# Minibinder substitutions against a PPC domain-containing protein

The target was a PPC domain-containing protein from Opisthokonta.

Target sequence: MAEKQGFDFAIIPSNTTSYVLRVQPGQEIVGALTWFAKRARMRAGFVQTCVGSVSEAVIRMASATADTDQANHIKRVEGCHEIVSLVGTLAVDEDLSYKQHLHVCLSDKDGNTIGGHVISLKVFTTAEIVLGECKQLVFSRPHDPQTGYGELHVGARDPDGLDSTAHAPPSPKKPKEA

Starting binder sequence: SKVDLVEIVSQAKAPSKLFDVGIDLFDALDEIDFSEKDKELIRNNYNYILRKRNFYKKYPEELKKSLDLLKKIIEKIN

The predicted pose of the binder on its target:
């Protein structure tokens, strides 16, 4: 069969619930989001909006070449910056570890911007964050052999609150003749 | 403490509780003064139980047996 356009997305509708938190001066946002997601038992979270400022940030910059060691592109952003945007997803893997994939855009006192993949964000005065949770979904980041990293998997949330696909092997059916 | 871990594990009275109890257990493990080897032993055993939740839906009595074995593992840690 000829290869099609390459779009083969799972289409799983969901309602959302919103949560709001204020991260205070000196607190670190990635850790705050992990703490919150655990306490709220979130299984498919995302950042709806964020406004605030940071006193320092650590971000990973885009690579100009293929690179298996992401640490080589880490930038430490010094000084106070406005949070122009913070977006991303909050996942929980089958080993119960929480994973975030967040991107930020920051502006300095002159309006110059810098952005990238978030490693850490230390709040300067405040960060007001609205989180959404897709109540019918589970986000996880299993190993993806195509990229070599954990990439987003979207599953349907079963009545027990777990990913309905994570507990069934992808291939085998129950044997009827055995 | 060990007693706290055992009490947390005991809250998994049905397969539907395994996720929430697991989060509480792993948070408590992060705070307890066990070796990393012992913490990983507990995590790995709990994750194995969690992966078998569909089996425990069919055979609910087996969940208690599996959790009781985990409690014994926890109780034997120095």
């Amino acid at each position: 069969m000829a290869e099609k356009q390459g779009f083969d997305f799972a289409i799983i509708p969901s309602n959302t619930t919103s949560y709001v938190l204020r991260v205070q001066p000196g607190q670190e946002i990635v850790g705050a989001l992990t703490w919150f997601a655990k306490r709220a038992r979130m299984r498919a979270g995302f950042v709806q909006t964020c406004v605030g400022s940071v006193s320092e940030a650590v971000i990973r910059m885009a690579s100009a070449t293929a690179d298996t060691d992401q640490a080589n592109h880490i930038k430490r952003v010094e000084g106070c910056h406005e949070i122009v945007s913070l977006v991303g997803t909050l996942a929980v893997d089958e080993d119960l570890s929480y994973k975030q994939h967040l991107h930020v855009c920051l502006s300095d006192k002159d309006g110059n911007t810098i952005g990238g993949h978030v490693i850490s964000l230390k709040v300067f005065t405040t960060a007001e964050i609205v989180l959404g949770e897709c109540k019918q979904l589970v986000f996880s980041r299993p190993h993806d052999p195509q990229t070599g990293y954990g990439e987003l998997h979207v599953g349907a949330r079963d009545p027990d609150g777990l990913d309905s696909t994570a507990h069934a092997p992808p291939s085998p059916k129950k044997p009827k003749e055995a | 403490s060990k007693v706290d871990l055992v009490e947390i594990v005991s809250q998994a009275k049905a397969p539907s509780k395994l996720f929430d109890v697991g989060i509480d257990l792993f948070d408590a493990l992060d705070e307890i003064d066990f070796s990393e080897k012992d913490k990983e032993l507990i995590r790995n055993n709990y994750n194995y139980i969690l992966r078998k939740r569909n089996f425990y839906k069919k055979y609910p009595e087996e969940l208690k047996k599996s959790l009781d074995l985990l409690k014994k593992i926890i109780e034997k840690i120095n």

Every structure and outcome here reflects a prediction model's reading of the interface, and none was measured in a laboratory.

## Binder helix 2 near target Lys38, Arg41 and Leu96

Candidate 1 gave the binder lysine in place of Ser16, isoleucine in place of Gly22, histidine in place of Phe26 and tryptophan in place of Asp27. The predicted effect was strongly negative, and the model could not place it reliably. Phe26 had rested on target Leu96 and Asp27 had formed a salt bridge with target Lys38, so reduced hydrophobicity and a lost charge may both have mattered.

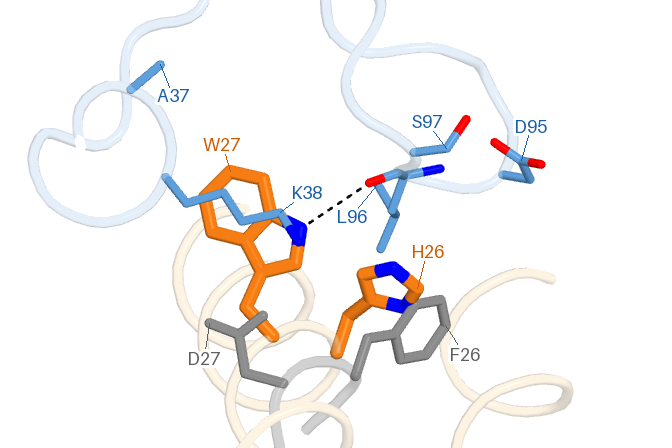
Histidine in place of Phe26 and tryptophan in place of Asp27 near target Lys38 and Leu96, with old side chains gray, new ones orange and target residues blue. These views use one predicted model apiece and draw its polar contacts as dashes; the text follows the consensus of the predictions, so the two can differ.

Candidate 2, with glycine in place of Ser16, leucine in place of Ile23 and histidine in place of Asn54, was predicted to bind more tightly than the start. Leu23 kept isoleucine's contacts with target Arg41, Leu96 and Tyr98, though not Lys38, while Gly16 and His54 only grazed the loop around target Leu162. The binder shifted, and its Asp27 paired with target Arg41 as Asp20 let go; its Arg53 also gained a salt bridge to target Glu94. No substitution could be credited alone, and all three were carried forward.

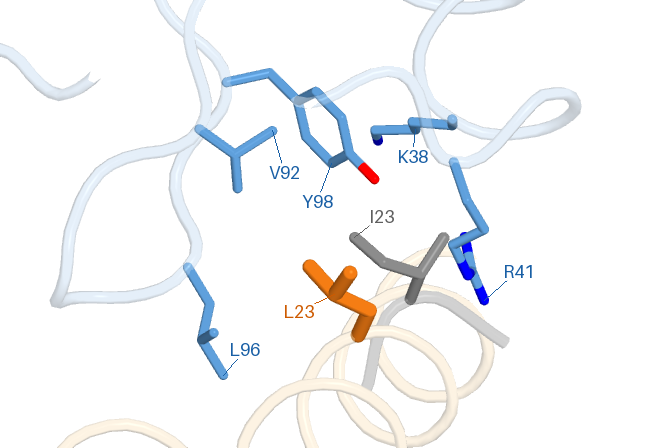
Leucine in place of Ile23 among target Lys38, Arg41, Leu96 and Tyr98.

Candidate 3 had tyrosine in place of Phe19, methionine in place of Phe26, arginine in place of Asn47 and asparagine in place of Leu50. It was less likely to bind, by the model, than the best design so far. Tyr19 added hydrogen bonds to the target backbone at Val92 and Asp93, and Met26 and Arg47 preserved existing contacts. Polar Asn50, however, scarcely reached target Leu96, which Leu50 had covered, a plausible source of the loss.

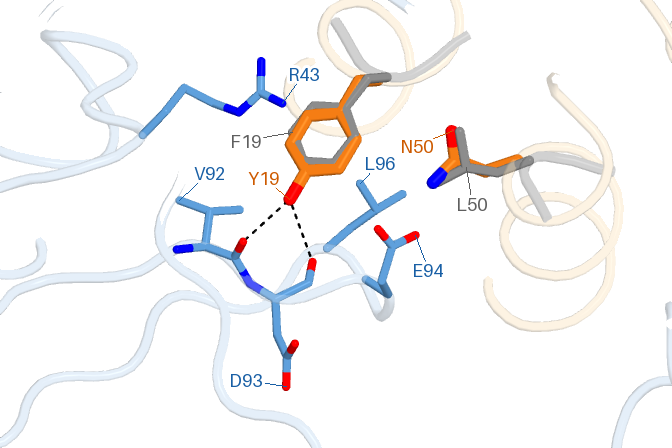
Tyrosine in place of Phe19 and asparagine in place of Leu50 near target Val92, Asp93 and Leu96.

In candidate 4, isoleucine in place of Leu23, glutamate in place of Asp30 and arginine in place of Asn47 were predicted to impair binding severely. No dependable complex emerged. The original residues had contacted target Leu96, Lys38 and Asp95, respectively. Glutamate kept the charge of Asp30, but its extra length may have suited the salt bridge to target Lys38 poorly.

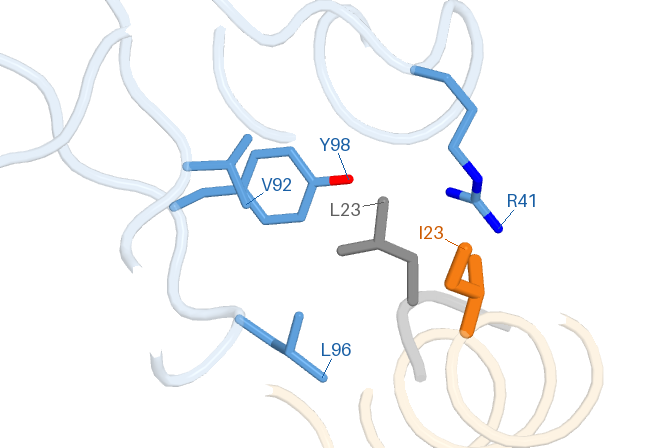
Isoleucine in place of Leu23, overlaid on the earlier design's pose, near target Arg41, Leu96 and Tyr98.

Candidate 5 repeated isoleucine in place of Leu23 and arginine in place of Asn47, adding lysine in place of Asn45. It was predicted to bind more weakly. Ile23 touched target Lys38 instead of Arg41, and binder Asp27 lost its salt bridge to that arginine. Arg47 behaved like asparagine, and Lys45 made no lasting contact. The milder loss than in candidate 4 cast some suspicion on that binder's Glu30.

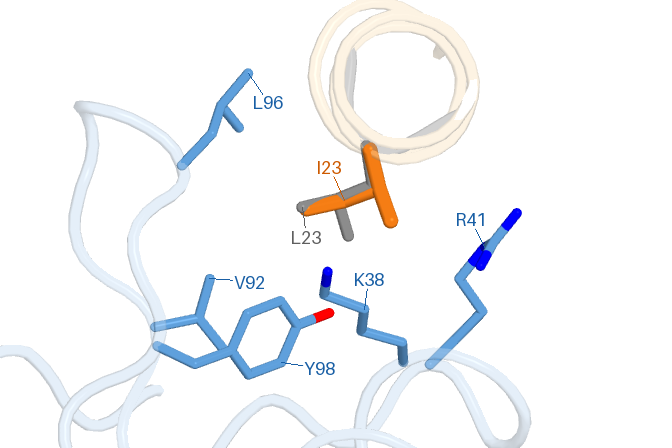
Isoleucine in place of Leu23 near target Lys38, Arg41 and Leu96, with the old binder overlaid on the new pose.

Candidate 6 combined methionine in place of Leu18, valine in place of Leu23 and glutamate in place of Arg51. Predicted binding was much weaker, with no trustworthy binding position. Only Leu23 had made steady contact, so the shorter valine may have left a gap against target Leu96 and Tyr98.

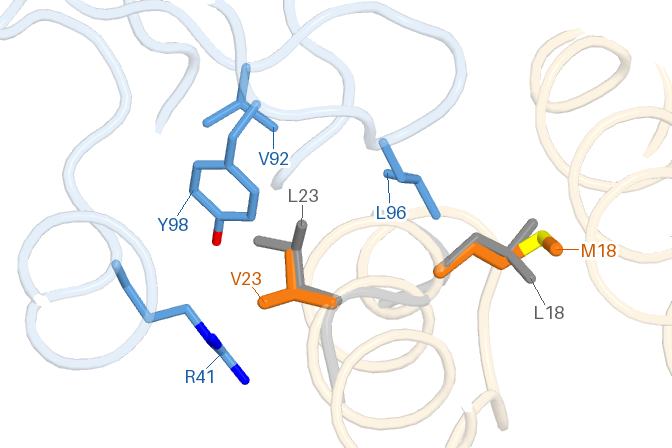
Valine in place of Leu23 and methionine in place of Leu18, overlaid on the earlier design's pose, with target Arg41, Leu96 and Tyr98.

Candidate 7 carried tryptophan in place of Phe19, glutamate in place of Leu23, glycine in place of Phe26 and arginine in place of Leu41. It was far less likely to bind, by the model, which left its placement unresolved. Binder Leu41 had touched target Ala178, and the other three residues had surrounded target Leu96. Enlarging one, charging another and removing the third side chain probably disrupted that hydrophobic cluster.

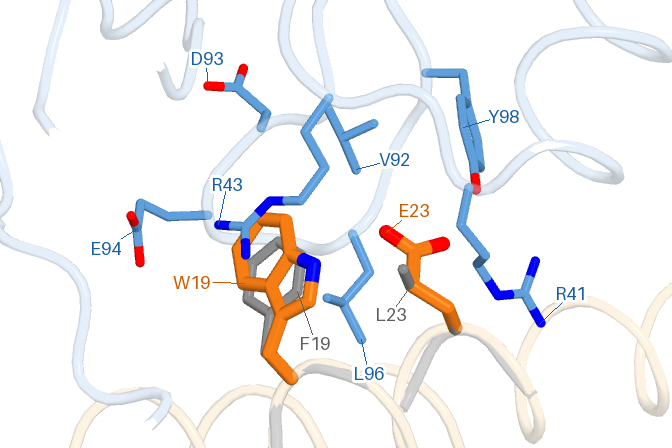
Tryptophan in place of Phe19 and glutamate in place of Leu23, overlaid on the earlier design's pose, near target Arg43, Leu96 and Tyr98.

## Binder helices 2 and 3 around target Asp95 and Leu96

For candidate 8, with methionine in place of Asp20, leucine in place of Asn47 and tryptophan in place of Arg51, the predicted effect was positive. Neither Asp20 nor Arg51 had been steadily engaged, whereas Met20 lay against target Arg41, and Trp51 met target Ser171 and Pro172 and hydrogen-bonded to the backbone of Pro169. Leu47 gave up a hydrogen bond to target Asp95 but reached Leu96, from which binder Tyr46 withdrew. Broader nonpolar contact probably helped, as aromatic rings suit proline. All three substitutions were retained.

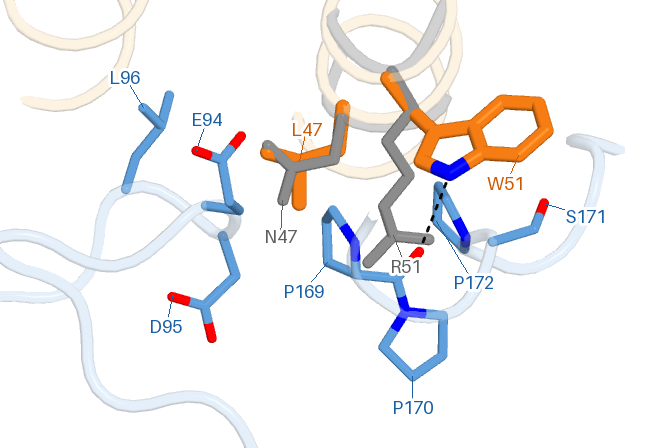
Leucine in place of Asn47 and tryptophan in place of Arg51 near target Asp95, Leu96, Pro169 and Pro172.

Phenylalanine in place of Leu23, tyrosine in place of Leu41 and phenylalanine in place of Tyr46 made up candidate 9, which was predicted to bind much more weakly than the best design so far. Phe23 extended to target Val92 while binder Phe19 lost that contact, suggesting that the rings competed for space. Tyr41 gained packing on target Lys176 and Ala178, and Phe46 lost tyrosine's faint contact with target Leu96.

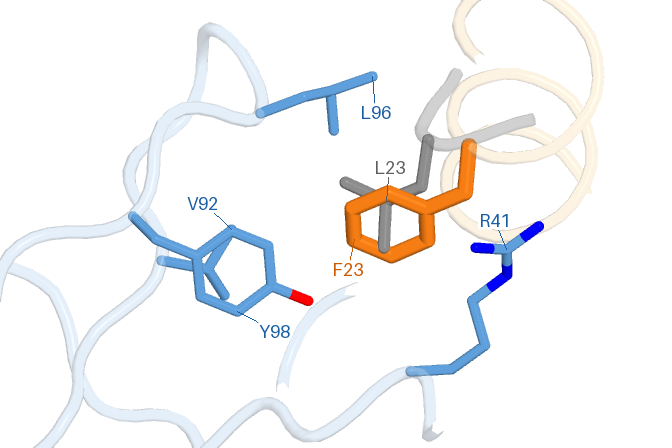
Phenylalanine in place of Leu23 among target Arg41, Val92, Leu96 and Tyr98.

Candidate 10 introduced alanine in place of Gly16, methionine in place of Phe19, arginine in place of Tyr46 and asparagine in place of Arg53. These were predicted to impair binding greatly, and the complex was too uncertain to read. Possible causes included losing the Phe19 ring from target Arg43, Val92 and Leu96, and losing the charge that had paired Arg53 with target Glu94.

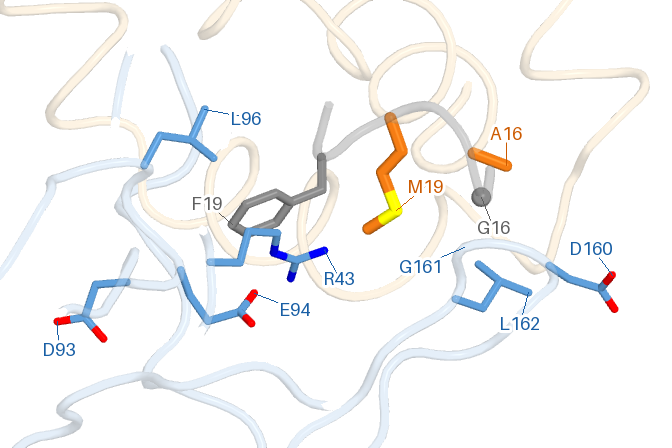
Methionine in place of Phe19 and alanine in place of Gly16, overlaid on the earlier design's pose, near target Arg43, Leu96 and Asp160.

With histidine in place of Gly16, glutamine in place of Gly22 and methionine in place of Asn45, candidate 11 was much less likely to bind, by the model. It found no reliable orientation. The glycines had sat just within reach of target Asp160 and Leu96, respectively, so larger residues may have crowded the interface. Asn45 had touched target Pro175.

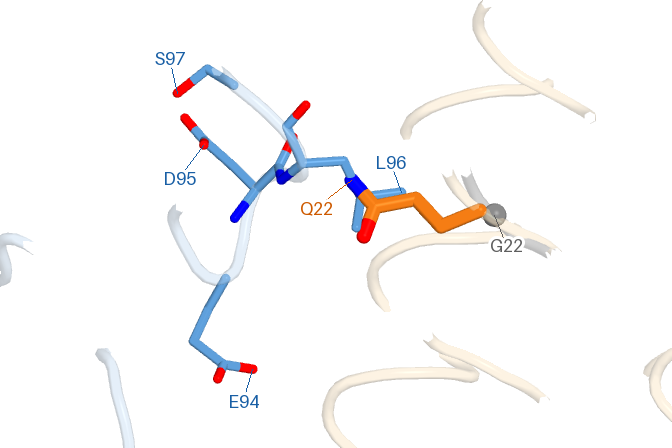
Glutamine in place of Gly22, overlaid on the earlier design's pose, near target Asp95 and Leu96.

Candidate 12 had tyrosine in place of Phe19, tyrosine in place of Phe26 and glutamine in place of Tyr48, and the predicted effect was negative. Both new tyrosines preserved the existing packing, and Tyr19 again hydrogen-bonded to the target backbone. Gln48, though, abandoned target Pro172, Lys174 and Pro175, while binder Asn45 and Trp51 also lost proline contacts. The Tyr48 ring may therefore have helped hold the target's proline-rich tail.

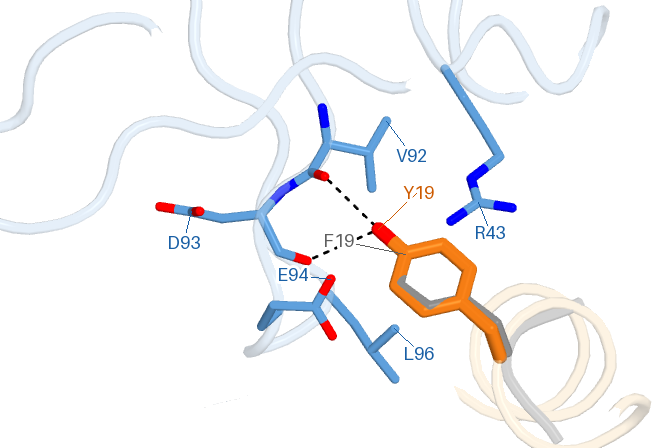
Tyrosine in place of Phe19 near target Arg43, Val92, Asp93 and Leu96.

Candidate 13, bearing asparagine in place of Pro15, valine in place of Leu50, alanine in place of Arg53 and phenylalanine in place of His54, was predicted to bind far more weakly. Its position on the target was uncertain. Pro15 and His54 had only brushed target Leu162. Likelier causes were valine's shorter reach toward target Leu96 and alanine's inability to pair with target Glu94.

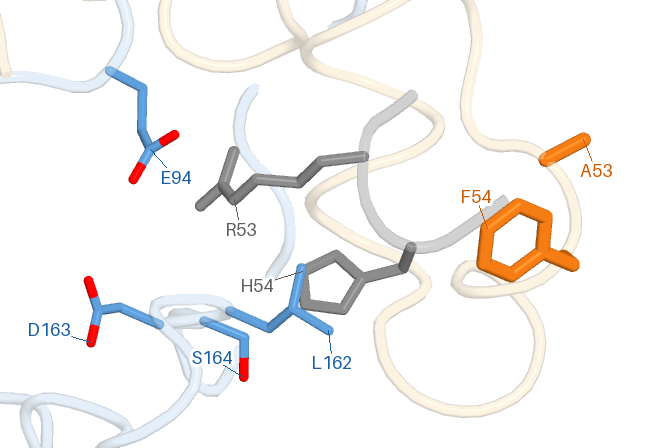
Alanine in place of Arg53 and phenylalanine in place of His54, overlaid on the earlier design's pose, near target Glu94 and Leu162.

## The target's tail and the edges of the interface

Candidate 14 contained serine in place of Ile32, isoleucine in place of Leu41, histidine in place of Asn45 and glutamine in place of Lys52. It was more likely to bind, by the model. His45 rested on target Pro175 as asparagine had, Ile41 grazed target Ala178 instead of Lys176, and Ser32 and Gln52 stayed off the interface. Binder Trp51 gained contact with target Asp95, but these small differences did not clearly explain the result. All four substitutions were kept.

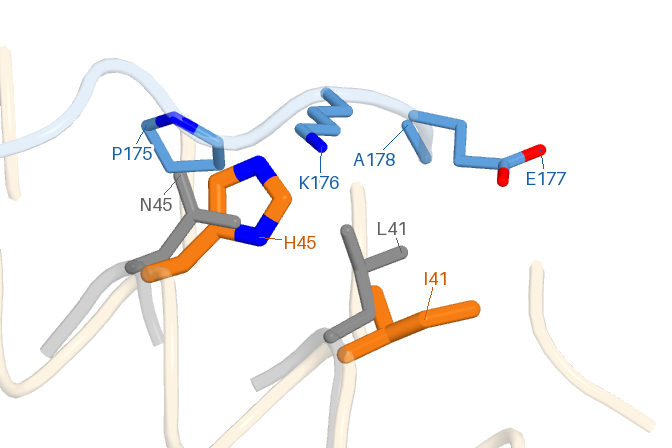
Histidine in place of Asn45 and isoleucine in place of Leu41 beside target Pro175, Lys176 and Ala178.

In candidate 15, histidine in place of Gly16, tyrosine in place of Asp27 and methionine in place of Tyr48 had a large negative predicted effect relative to the best design so far. His16 reached target Asp160, and Tyr27 exchanged the salt bridge with target Arg41 for contacts with Lys38 and Arg39. Met48 left the target's tail, and binder His45 lost target Pro175. The new contacts apparently could not offset these losses.

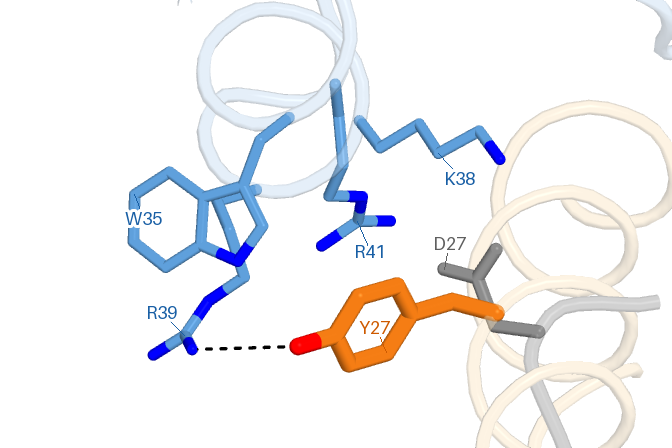
Tyrosine in place of Asp27 near target Lys38, Arg39 and Arg41.

Candidate 16 used leucine in place of Phe19, leucine in place of Met20 and tyrosine in place of Asp24. It was predicted to bind much more weakly and could not be positioned with confidence. Met20 had packed against target Arg41, and Asp24 had paired with its charge, which tyrosine could not do. Leucine may also have underfilled the space Phe19 occupied beside target Arg43 and Val92.

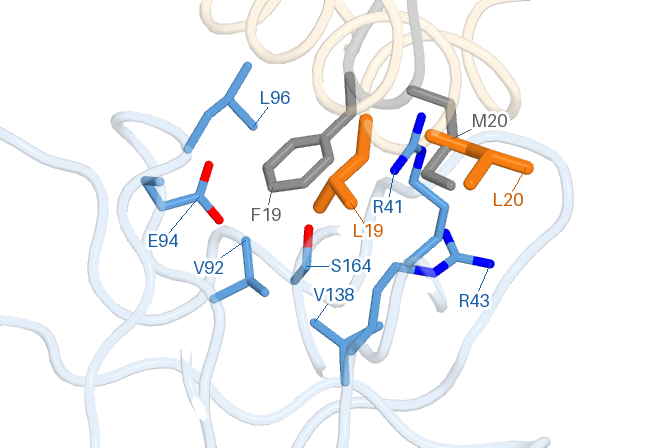
Leucine in place of both Phe19 and Met20 near target Arg41, Arg43, Val92 and Leu96.

Glutamate in place of Gly16, leucine in place of Asn44 and isoleucine in place of Leu47, together in candidate 17, were predicted to impair binding. Ile47 touched target Pro172 instead of Leu96, and binder Trp51 lost target Asp95. Glu16 lay against target Asp160, where like charges may have repelled. Position 44 remained marginal, and a new hydrogen bond from binder His45 to the backbone of target Lys176 seemingly did not compensate.

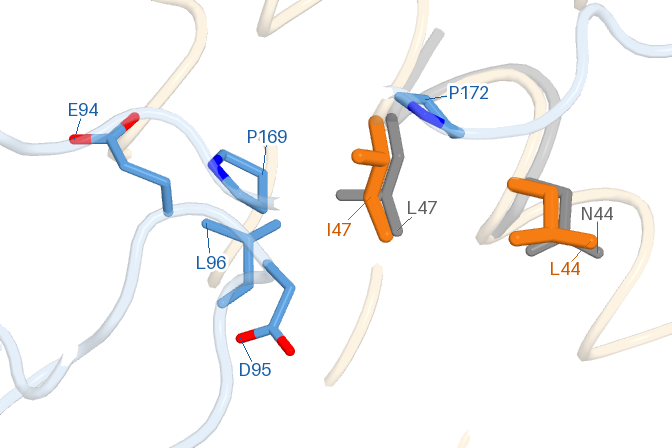
Isoleucine in place of Leu47 and leucine in place of Asn44, with target Asp95, Leu96 and Pro172.

Candidate 18 had arginine in place of Pro15, tyrosine in place of Asp27, threonine in place of Asn44 and asparagine in place of His45. The predicted effect was strongly negative. Arg15 hydrogen-bonded to the backbone of target Asp160, and contacts at positions 44 and 45 were unchanged. However, the binder shifted, and its Arg53 and Lys57 left target Leu162. Tyr27 again forfeited the salt bridge to target Arg41, a possible cause shared with candidate 15.

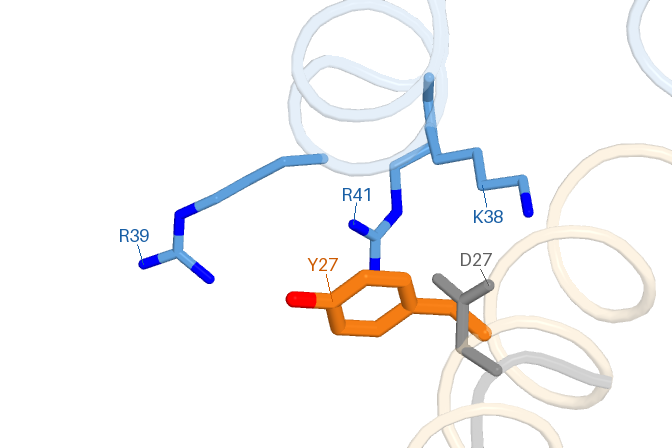
Tyrosine in place of Asp27 beside target Lys38, Arg39 and Arg41.

## The whole interface

The best design overall was candidate 14, which accumulated the substitutions of candidates 2, 8 and 14. It was predicted to bind far more tightly than the start, with a confidently modelled interface.

Final binder sequence: SKVDLVEIVSQAKAPGKLFMVGLDLFDALDESDFSEKDKEIIRNHYLYILWQRHFYKKYPEELKKSLDLLKKIIEKIN

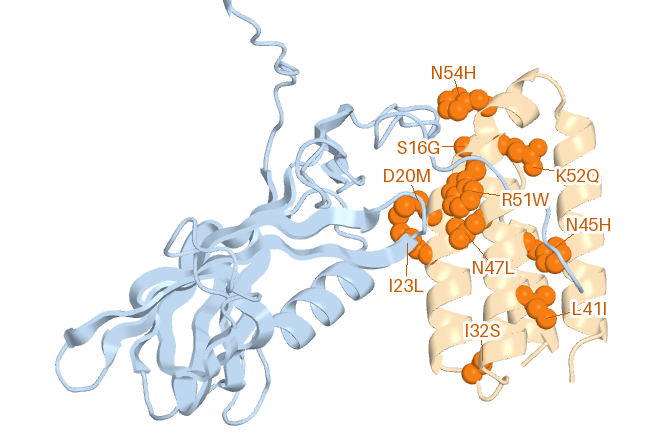
The final complex, with the target pale blue, the binder pale orange and side chains that differ from the start as orange spheres.

Because substitutions always came in groups, preferences at single positions remained inferences. The predictions favored a hydrophobic cluster around target Leu96, formed by binder Phe19, Leu23, Phe26, Leu47 and Leu50. Shape appeared important at position 23, where candidates with isoleucine, valine, phenylalanine or glutamate all trailed their leucine-bearing parents.

Around this cluster, the predictions favored complementary charges: binder Asp24 and Asp27 for target Arg41, Asp30 for target Lys38, Arg53 for target Glu94 and Lys57 for target Asp160. Binder Met20 added nonpolar contact with target Arg41. Along the target's proline-rich tail, rings were favored, notably binder Tyr48 and Trp51, with His45 alongside.

The changes to avoid, by the model, were enlarging binder Gly16 or Gly22, shrinking Leu50, replacing Asp27 with an aromatic residue, and removing the charge of Arg53 or the ring of Tyr48. Extra hydrogen bonds at the expense of established packing or salt bridges did not improve predicted binding.